# Design review: a minibinder against Raoultella Csy4

The target was a CRISPR-associated Csy4 family protein from Raoultella.

Target sequence: MDYYIEIKLIPRQSRSLPSLLSALFEKLFVALSAHRHGDIGLSLPAFKQTPGNVIRLHGQRYGLENLRLRVLLNDLSHYIWIGPATPVPDNVQYRHYRRVQLKTPHQRMKRYMKRRGAISADAPTGHRRQVATPTSDLPYIWIKNQALGRSFRMFIAAGDLSDTPTEGTFNHYGLSSTATVPFF

Starting binder: SDEKEMMNIIEDMFLNNSLTKESFEKYKKILLKMMKEAAESGGGLTEEEREETKEVQKRLEKLEKALDNQ

Predicted structure:
Amino acid sequence: MDYYIEIKLIPRQSRSLPSLLSALFEKLFVALSAHRHGDIGLSLPAFKQTPGNVIRLHGQRYGLENLRLRVLLNDLSHYIWIGPATPVPDNVQYRHYRRVQLKTPHQRMKRYMKRRGAISADAPTGHRRQVATPTSDLPYIWIKNQALGRSFRMFIAAGDLSDTPTEGTFNHYGLSSTATVPFF
Amino acid sequence: SDEKEMMNIIEDMFLNNSLTKESFEKYKKILLKMMKEAAESGGGLTEEEREETKEVQKRLEKLEKALDNQ
């Protein structure tokens, strides 16, 4: 990961930061899915209570340039700034950015089926207790799935800073639970 | 309803890339059986329950098409 490209989101009255984040990540999903090598990572240097307005893509110079970001993001051009592929500075720290799922759909189905079995098998006086849905203060981005027309919240957590990088692969949003990106 | 809850979970499996064609067919069979049994019970379905059943069936068909296009 010798290079990065920085994207800065510039909210305006016509378009909010959450809307720009959603549009950006949906477009990045398309480009990174087509790239298929899992060697482009994403960092969020302004990440705090929100994902922030700064996005960096990290990878090899030619891999980043082949994303053709100015073409990919052309319809957002009034709301973004895209920097050149730039070498990562010396003496940086490293961290990962990962997707967090509060409760996996598989675990929910397992619990659902268990509840149905308990009710139908033998309910002499069982009290069915509603389990509270977990809440999270983690920053998130709304992602719309075009095939279903459904939106979901993609929660993001930043890992601890380290002086040494960890290698691995990134998903189609540039996230990883193990692989680190430069932080500076 | 129980049927809506199960449908929501199936869709979330798809959105999380954890729904295979095989697992979809398994859950679809269970869900269709639940809806048939509900329609055949005691006093049948209310109009509201009937509309919910139609909604769930439509959602199943939409999801099946999405899986076929992967």

All structures and binding effects here came from computation, not measurement.

## Round 1

The binder swaps were I9->W, N16->L and Y27->M. I9 lay against target R108, M109 and Y112, N16 hydrogen-bonded to target Q101 and touched P105, and Y27 covered target M109 and M113.

The short version was likely far worse binding. No reliable bound structure emerged, so the starting design remained the template for further swaps. Tryptophan may have crowded position 9, though no swap was tested alone.

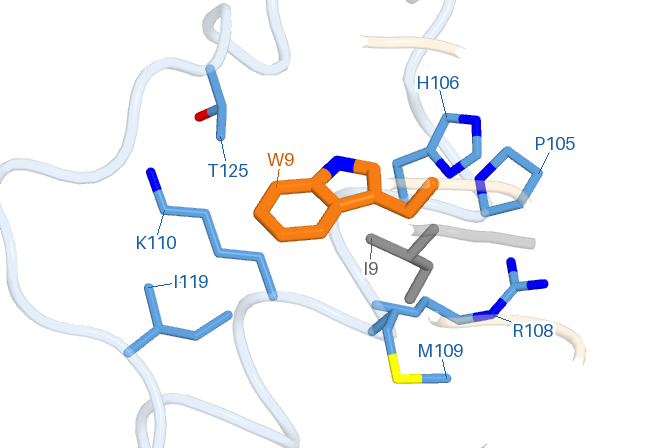
I9->W near target R108 and M109, with the old side chain gray, the new one orange and target residues blue. The close-ups each come from a single predicted structure, whose polar contacts are dashed; some don't hold up in repeat predictions, and the text doesn't count them.

## Round 2

M6->W and I9->L changed helix 1 residues that both touched target M109 and Y112. In helix 3, R59->G removed a positive charge near target R150.

The predicted binding call was a loss. The binder could not be placed with confidence. Any relief of charge repulsion was perhaps outweighed by altered packing or by glycine loosening its helix.

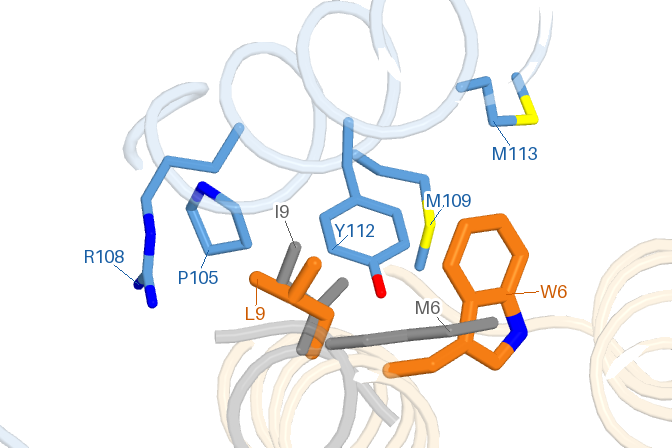
I9->L and M6->W near target R108, M109 and Y112.

## Round 3

M6->V shortened a side chain resting on target M109 and Y112. D12->Y replaced an aspartate that touched target P105 and formed a salt bridge with R108.

This binder was predicted to engage the target far less tightly than the template. Its placement was uncertain, but losing the acid beside an arginine was a plausible cause.

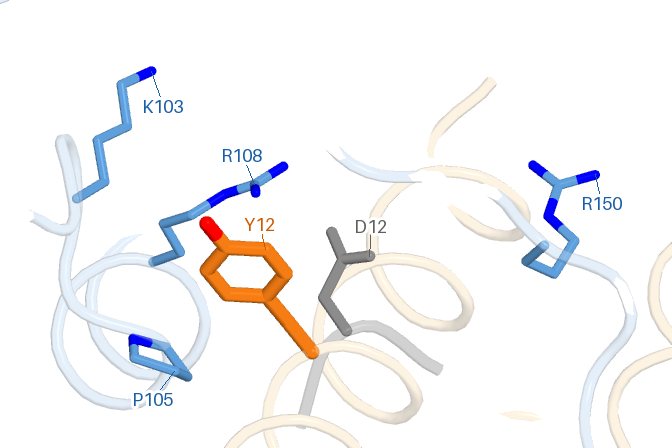
D12->Y near target P105, R108 and R150.

## Round 4

This round combined D2->V, I10->F and Y27->I. The backbone of D2 hydrogen-bonded to target Y112, I10 grazed target M109, and Y27 leaned on target M109 and M113.

In short, binding was likely much worse. With no dependable complex, the cause stayed open, although isoleucine may have failed to cover the methionines as the tyrosine ring had.

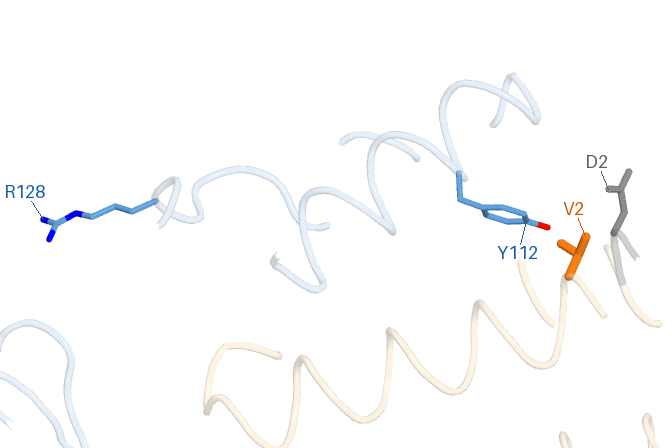
D2->V near target Y112 and R128.

## Round 5

M6->V and I9->Y altered neighbouring turns of helix 1, where both original residues met target M109 and Y112, and I9 also met R108.

The computed call was a large loss, without a trustworthy binding mode. Position 9 may have had little tolerance for a different shape, but valine at position 6 could also have contributed.

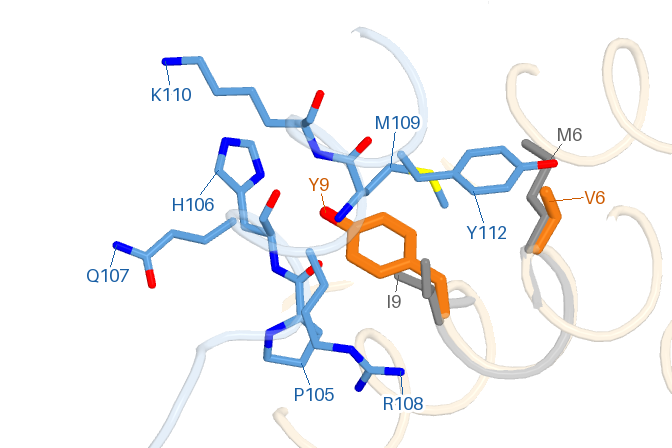
I9->Y and M6->V, laid onto the template's pose near target R108, M109 and Y112.

## Round 6

The swaps were E11->Q, D12->V and M13->W. E11 and D12 formed salt bridges with target R150 and R108 respectively, while M13 sat against target P105, H106 and M109.

The variant was expected to hold the target far more weakly than the template, and no clear docking emerged. Neutralising both acids probably cost attraction to the arginines, and tryptophan may have added crowding.

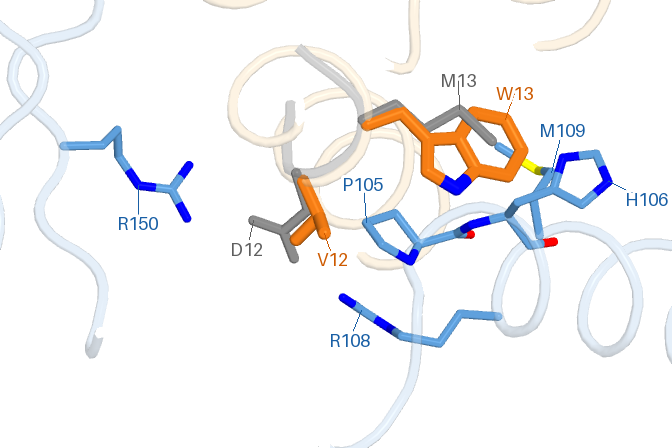
M13->W and D12->V, laid onto the template's pose near target P105, R108 and M109.

## Round 7

M6->L and M13->I replaced two helix 1 methionines. M6 touched target M109 and Y112, and M13 touched target P105, H106 and M109.

The short version was likely far better binding, and this became the template. L6 kept the same partners, while I13 retained target P105 and M109. Binder L15 gained a backbone hydrogen bond to target R99 and packing against R150. Binder N16 traded its hydrogen bond with target Q101 for packing, and binder K62 lost its bond to the target L148 backbone. The less flexible, branched side chains may together have seated the helix better while keeping it hydrophobic.

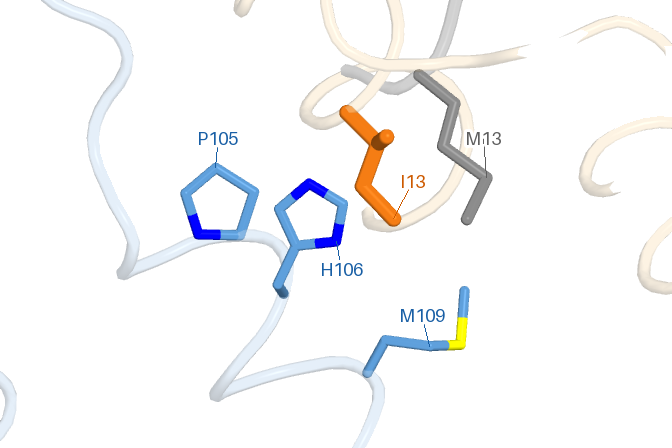
M13->I near target P105, H106 and M109.

## Round 8

E5->I and D12->I made two helix 1 acids hydrophobic. E5 touched target Y112 and paired with R115, while D12 touched target P105 and paired with R108 and R150.

The predicted call was a heavy loss. No convincing complex formed, plausibly because isoleucine could not replace the salt bridges.

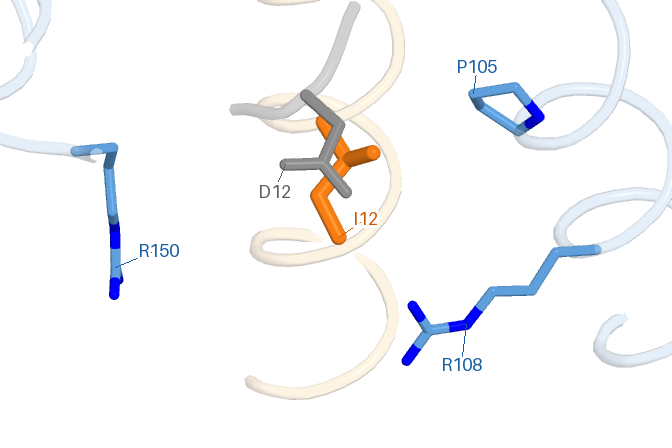
D12->I near target P105, R108 and R150.

## Round 9

K58->E and K65->A replaced helix 3 lysines that had no persistent contact with the target.

In the model, this binder engaged the target about as tightly as the template, which was retained. Neither new residue made lasting contact, suggesting that charge mattered little at these positions.

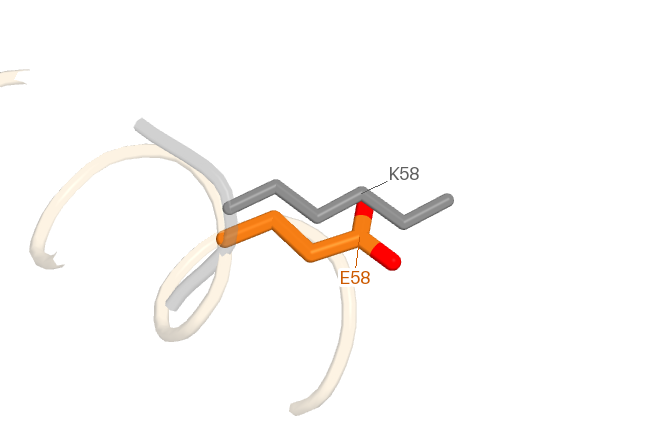
K58->E, with no target residue close enough to draw.

## Round 10

N17->D and G42->E added acids to binder loops. The backbone of N17 hydrogen-bonded to target Q101, whereas G42 had no regular partner.

In brief, binding was likely far worse. D17 only brushed target Q101, and E42 found no partner. Binder N16 lost its contacts with target Q101 and L102, although binder I13 gained target H106. The segment around N16 may have shifted, but the contacts did not reveal which swap was responsible.

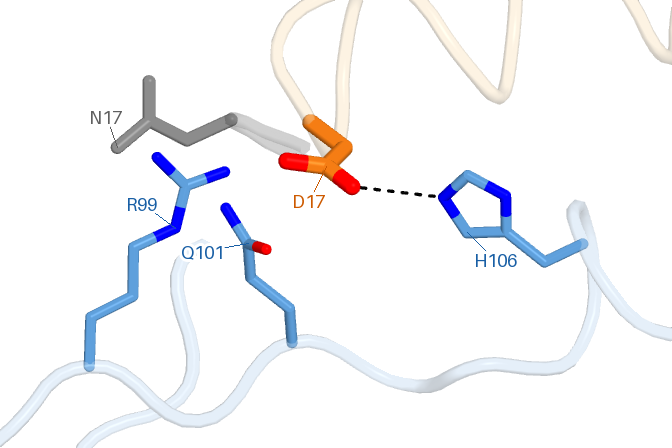
N17->D near target R99, Q101 and H106.

## Round 11

S23->E and M34->Q both lay in helix 2. S23 had no stable target contact, and M34 rested on target R116.

The computed binding call was a gain, and both swaps entered the template. E23 hydrogen-bonded to target H106, which lost its bond to binder S18, and Q34 hydrogen-bonded to target Y112. Binder D2 also gained contacts with target Y112 and R116. Long polar side chains seemingly let helix 2 reach partners around the hydrophobic patch.

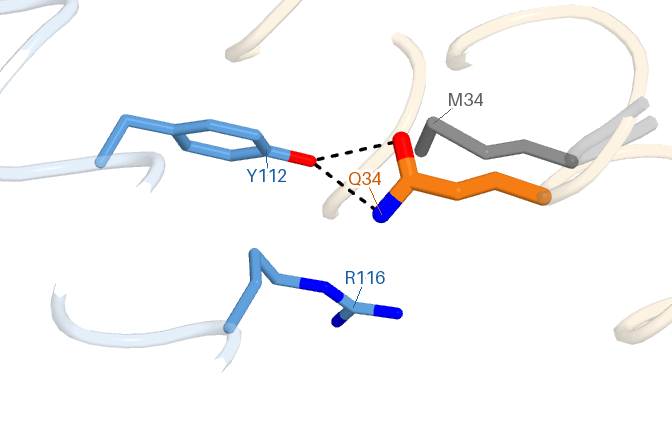
M34->Q near target Y112 and R116.

## Round 12

The swaps were D2->P and K26->F. D2 hydrogen-bonded to target Y112, formed a salt bridge with R116 and packed against both. K26, in helix 2, had no consistent partner.

Predicted binding was about as tight as the template's, so neither swap was kept. P2 preserved the backbone bond to target Y112 and the packing against R116. F26 met target S120, D122, A123 and P124, and binder E23 also reached P124. The extra packing either added little or offset the lost aspartate contacts, as far as could be inferred.

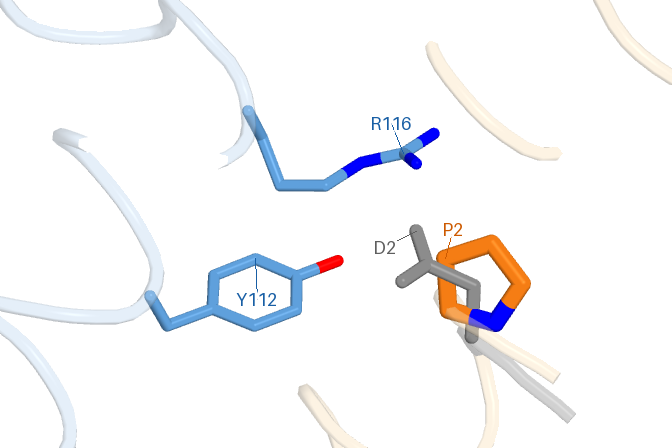
D2->P near target Y112 and R116.

## Round 13

This round combined D2->P, N17->D and E51->A. D2 engaged target Y112 and R116, the N17 backbone bonded to target Q101, and E51 in helix 3 made no lasting contact.

The short version was likely better binding, and all three joined the template. P2 kept only the backbone bond to target Y112, and A51 stayed off the interface. D17 packed against target R99 and hydrogen-bonded to Q101. An acid near that arginine may have helped, but the same swap accompanied a large loss in round 10, so any benefit apparently depended on the surrounding sequence.

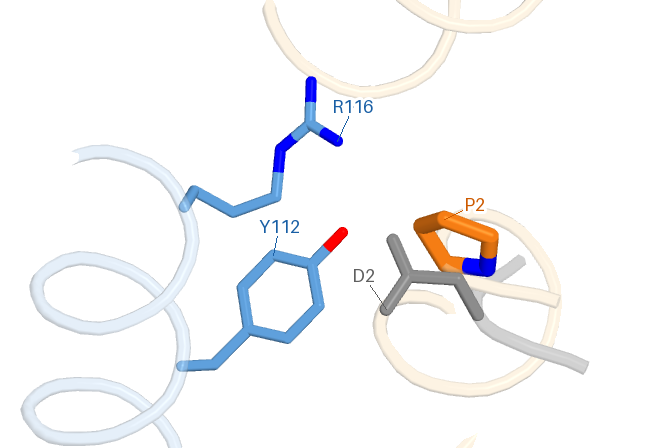
D2->P beside target Y112 and R116.

## Round 14

The swaps were E3->V, D12->W and S18->N. E3 grazed target Y112, and S18 grazed target Q101 and H106. D12 lay against target P105 and bridged R108 and R150.

The modelled call was a large loss, with no settled placement. Removing D12's salt bridges was the likeliest cause, since the other two residues had contributed little contact.

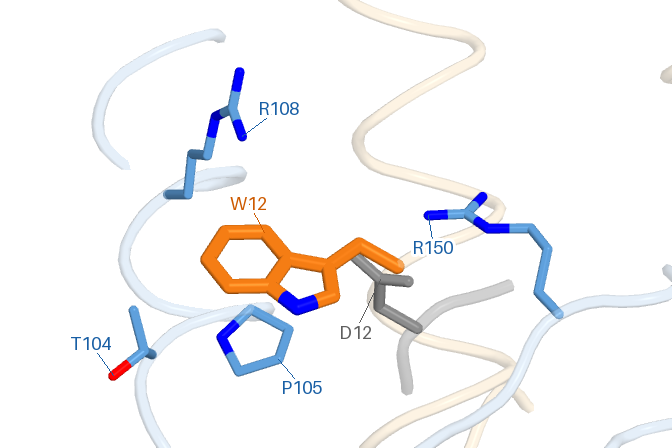
D12->W near target P105, R108 and R150.

## Round 15

D12->W was paired with L15->Y. D12 bridged target R108 and R150, while L15 nestled among target N145, L148, R150 and F152, its backbone bonded to R99.

This binder was predicted to engage far less tightly than the template and could not be positioned reliably. The missing acid may have been enough to explain this, leaving tyrosine's effect unknown.

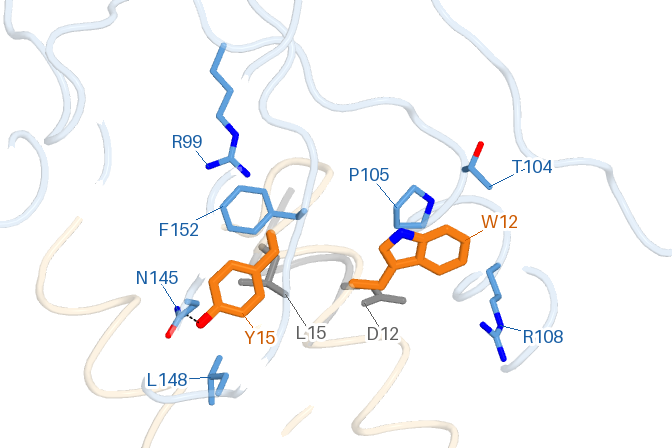
L15->Y and D12->W near target R108, N145, L148 and F152.

## Round 16

The swaps were D17->Y and K62->L. D17 contacted target R99 and Q101, and K62 in helix 3 skimmed target A147 and L148.

In short, binding was likely much worse, and the template stood. Y17 lay against target Q101, K103, P105 and H106, while L62 remained marginal. Binder N16 lost its hold on target Q101, L102 and P105, suggesting that the ring had displaced its neighbour.

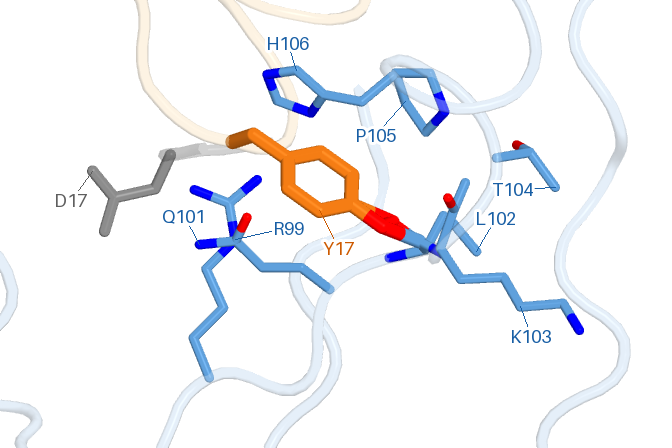
D17->Y near target Q101, K103, P105 and H106.

## The best design and what the target favored

The best design came from round 13 and carried D2->P, M6->L, M13->I, N17->D, S23->E, M34->Q and E51->A. It was predicted to bind far better than the start, with a confidently modelled interface.

Final binder: SPEKELMNIIEDIFLNDSLTKEEFEKYKKILLKQMKEAAESGGGLTEEERAETKEVQKRLEKLEKALDNQ

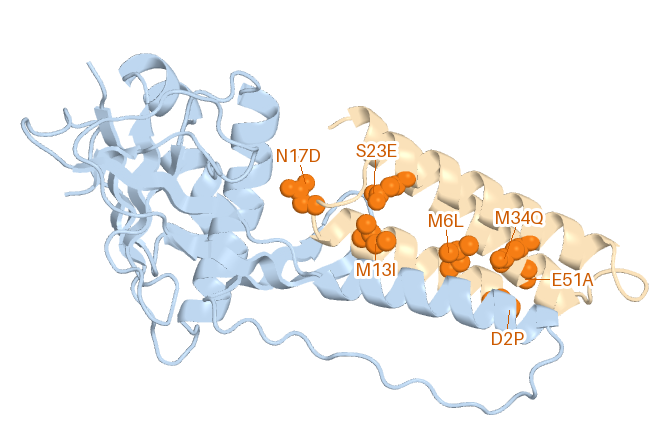
The final complex, with the target pale blue, the binder pale orange and side chains that differ from the start as orange spheres.

The predictions favored an interface carried by binder helix 1. Medium-sized, branched hydrophobics at L6, I9 and I13 covered the target surface formed by P105, M109 and Y112, while binder F14 and L15 met target L148. Around them, binder acids E5, E11 and D12 paired with the target arginines R115, R150 and R108. In helix 2, the favored design kept Y27 and I30 against target M113, with polar E23 bonding to target H106 and Q34 to target Y112 and R116.

The predictions argued against hydrophobic or aromatic replacements for binder D12, aromatics at positions 6, 9, 13 and 17, and changes that pulled binder N16 away from target Q101 and L102. Every round combined swaps, so these preferences reflected patterns across variants rather than isolated effects.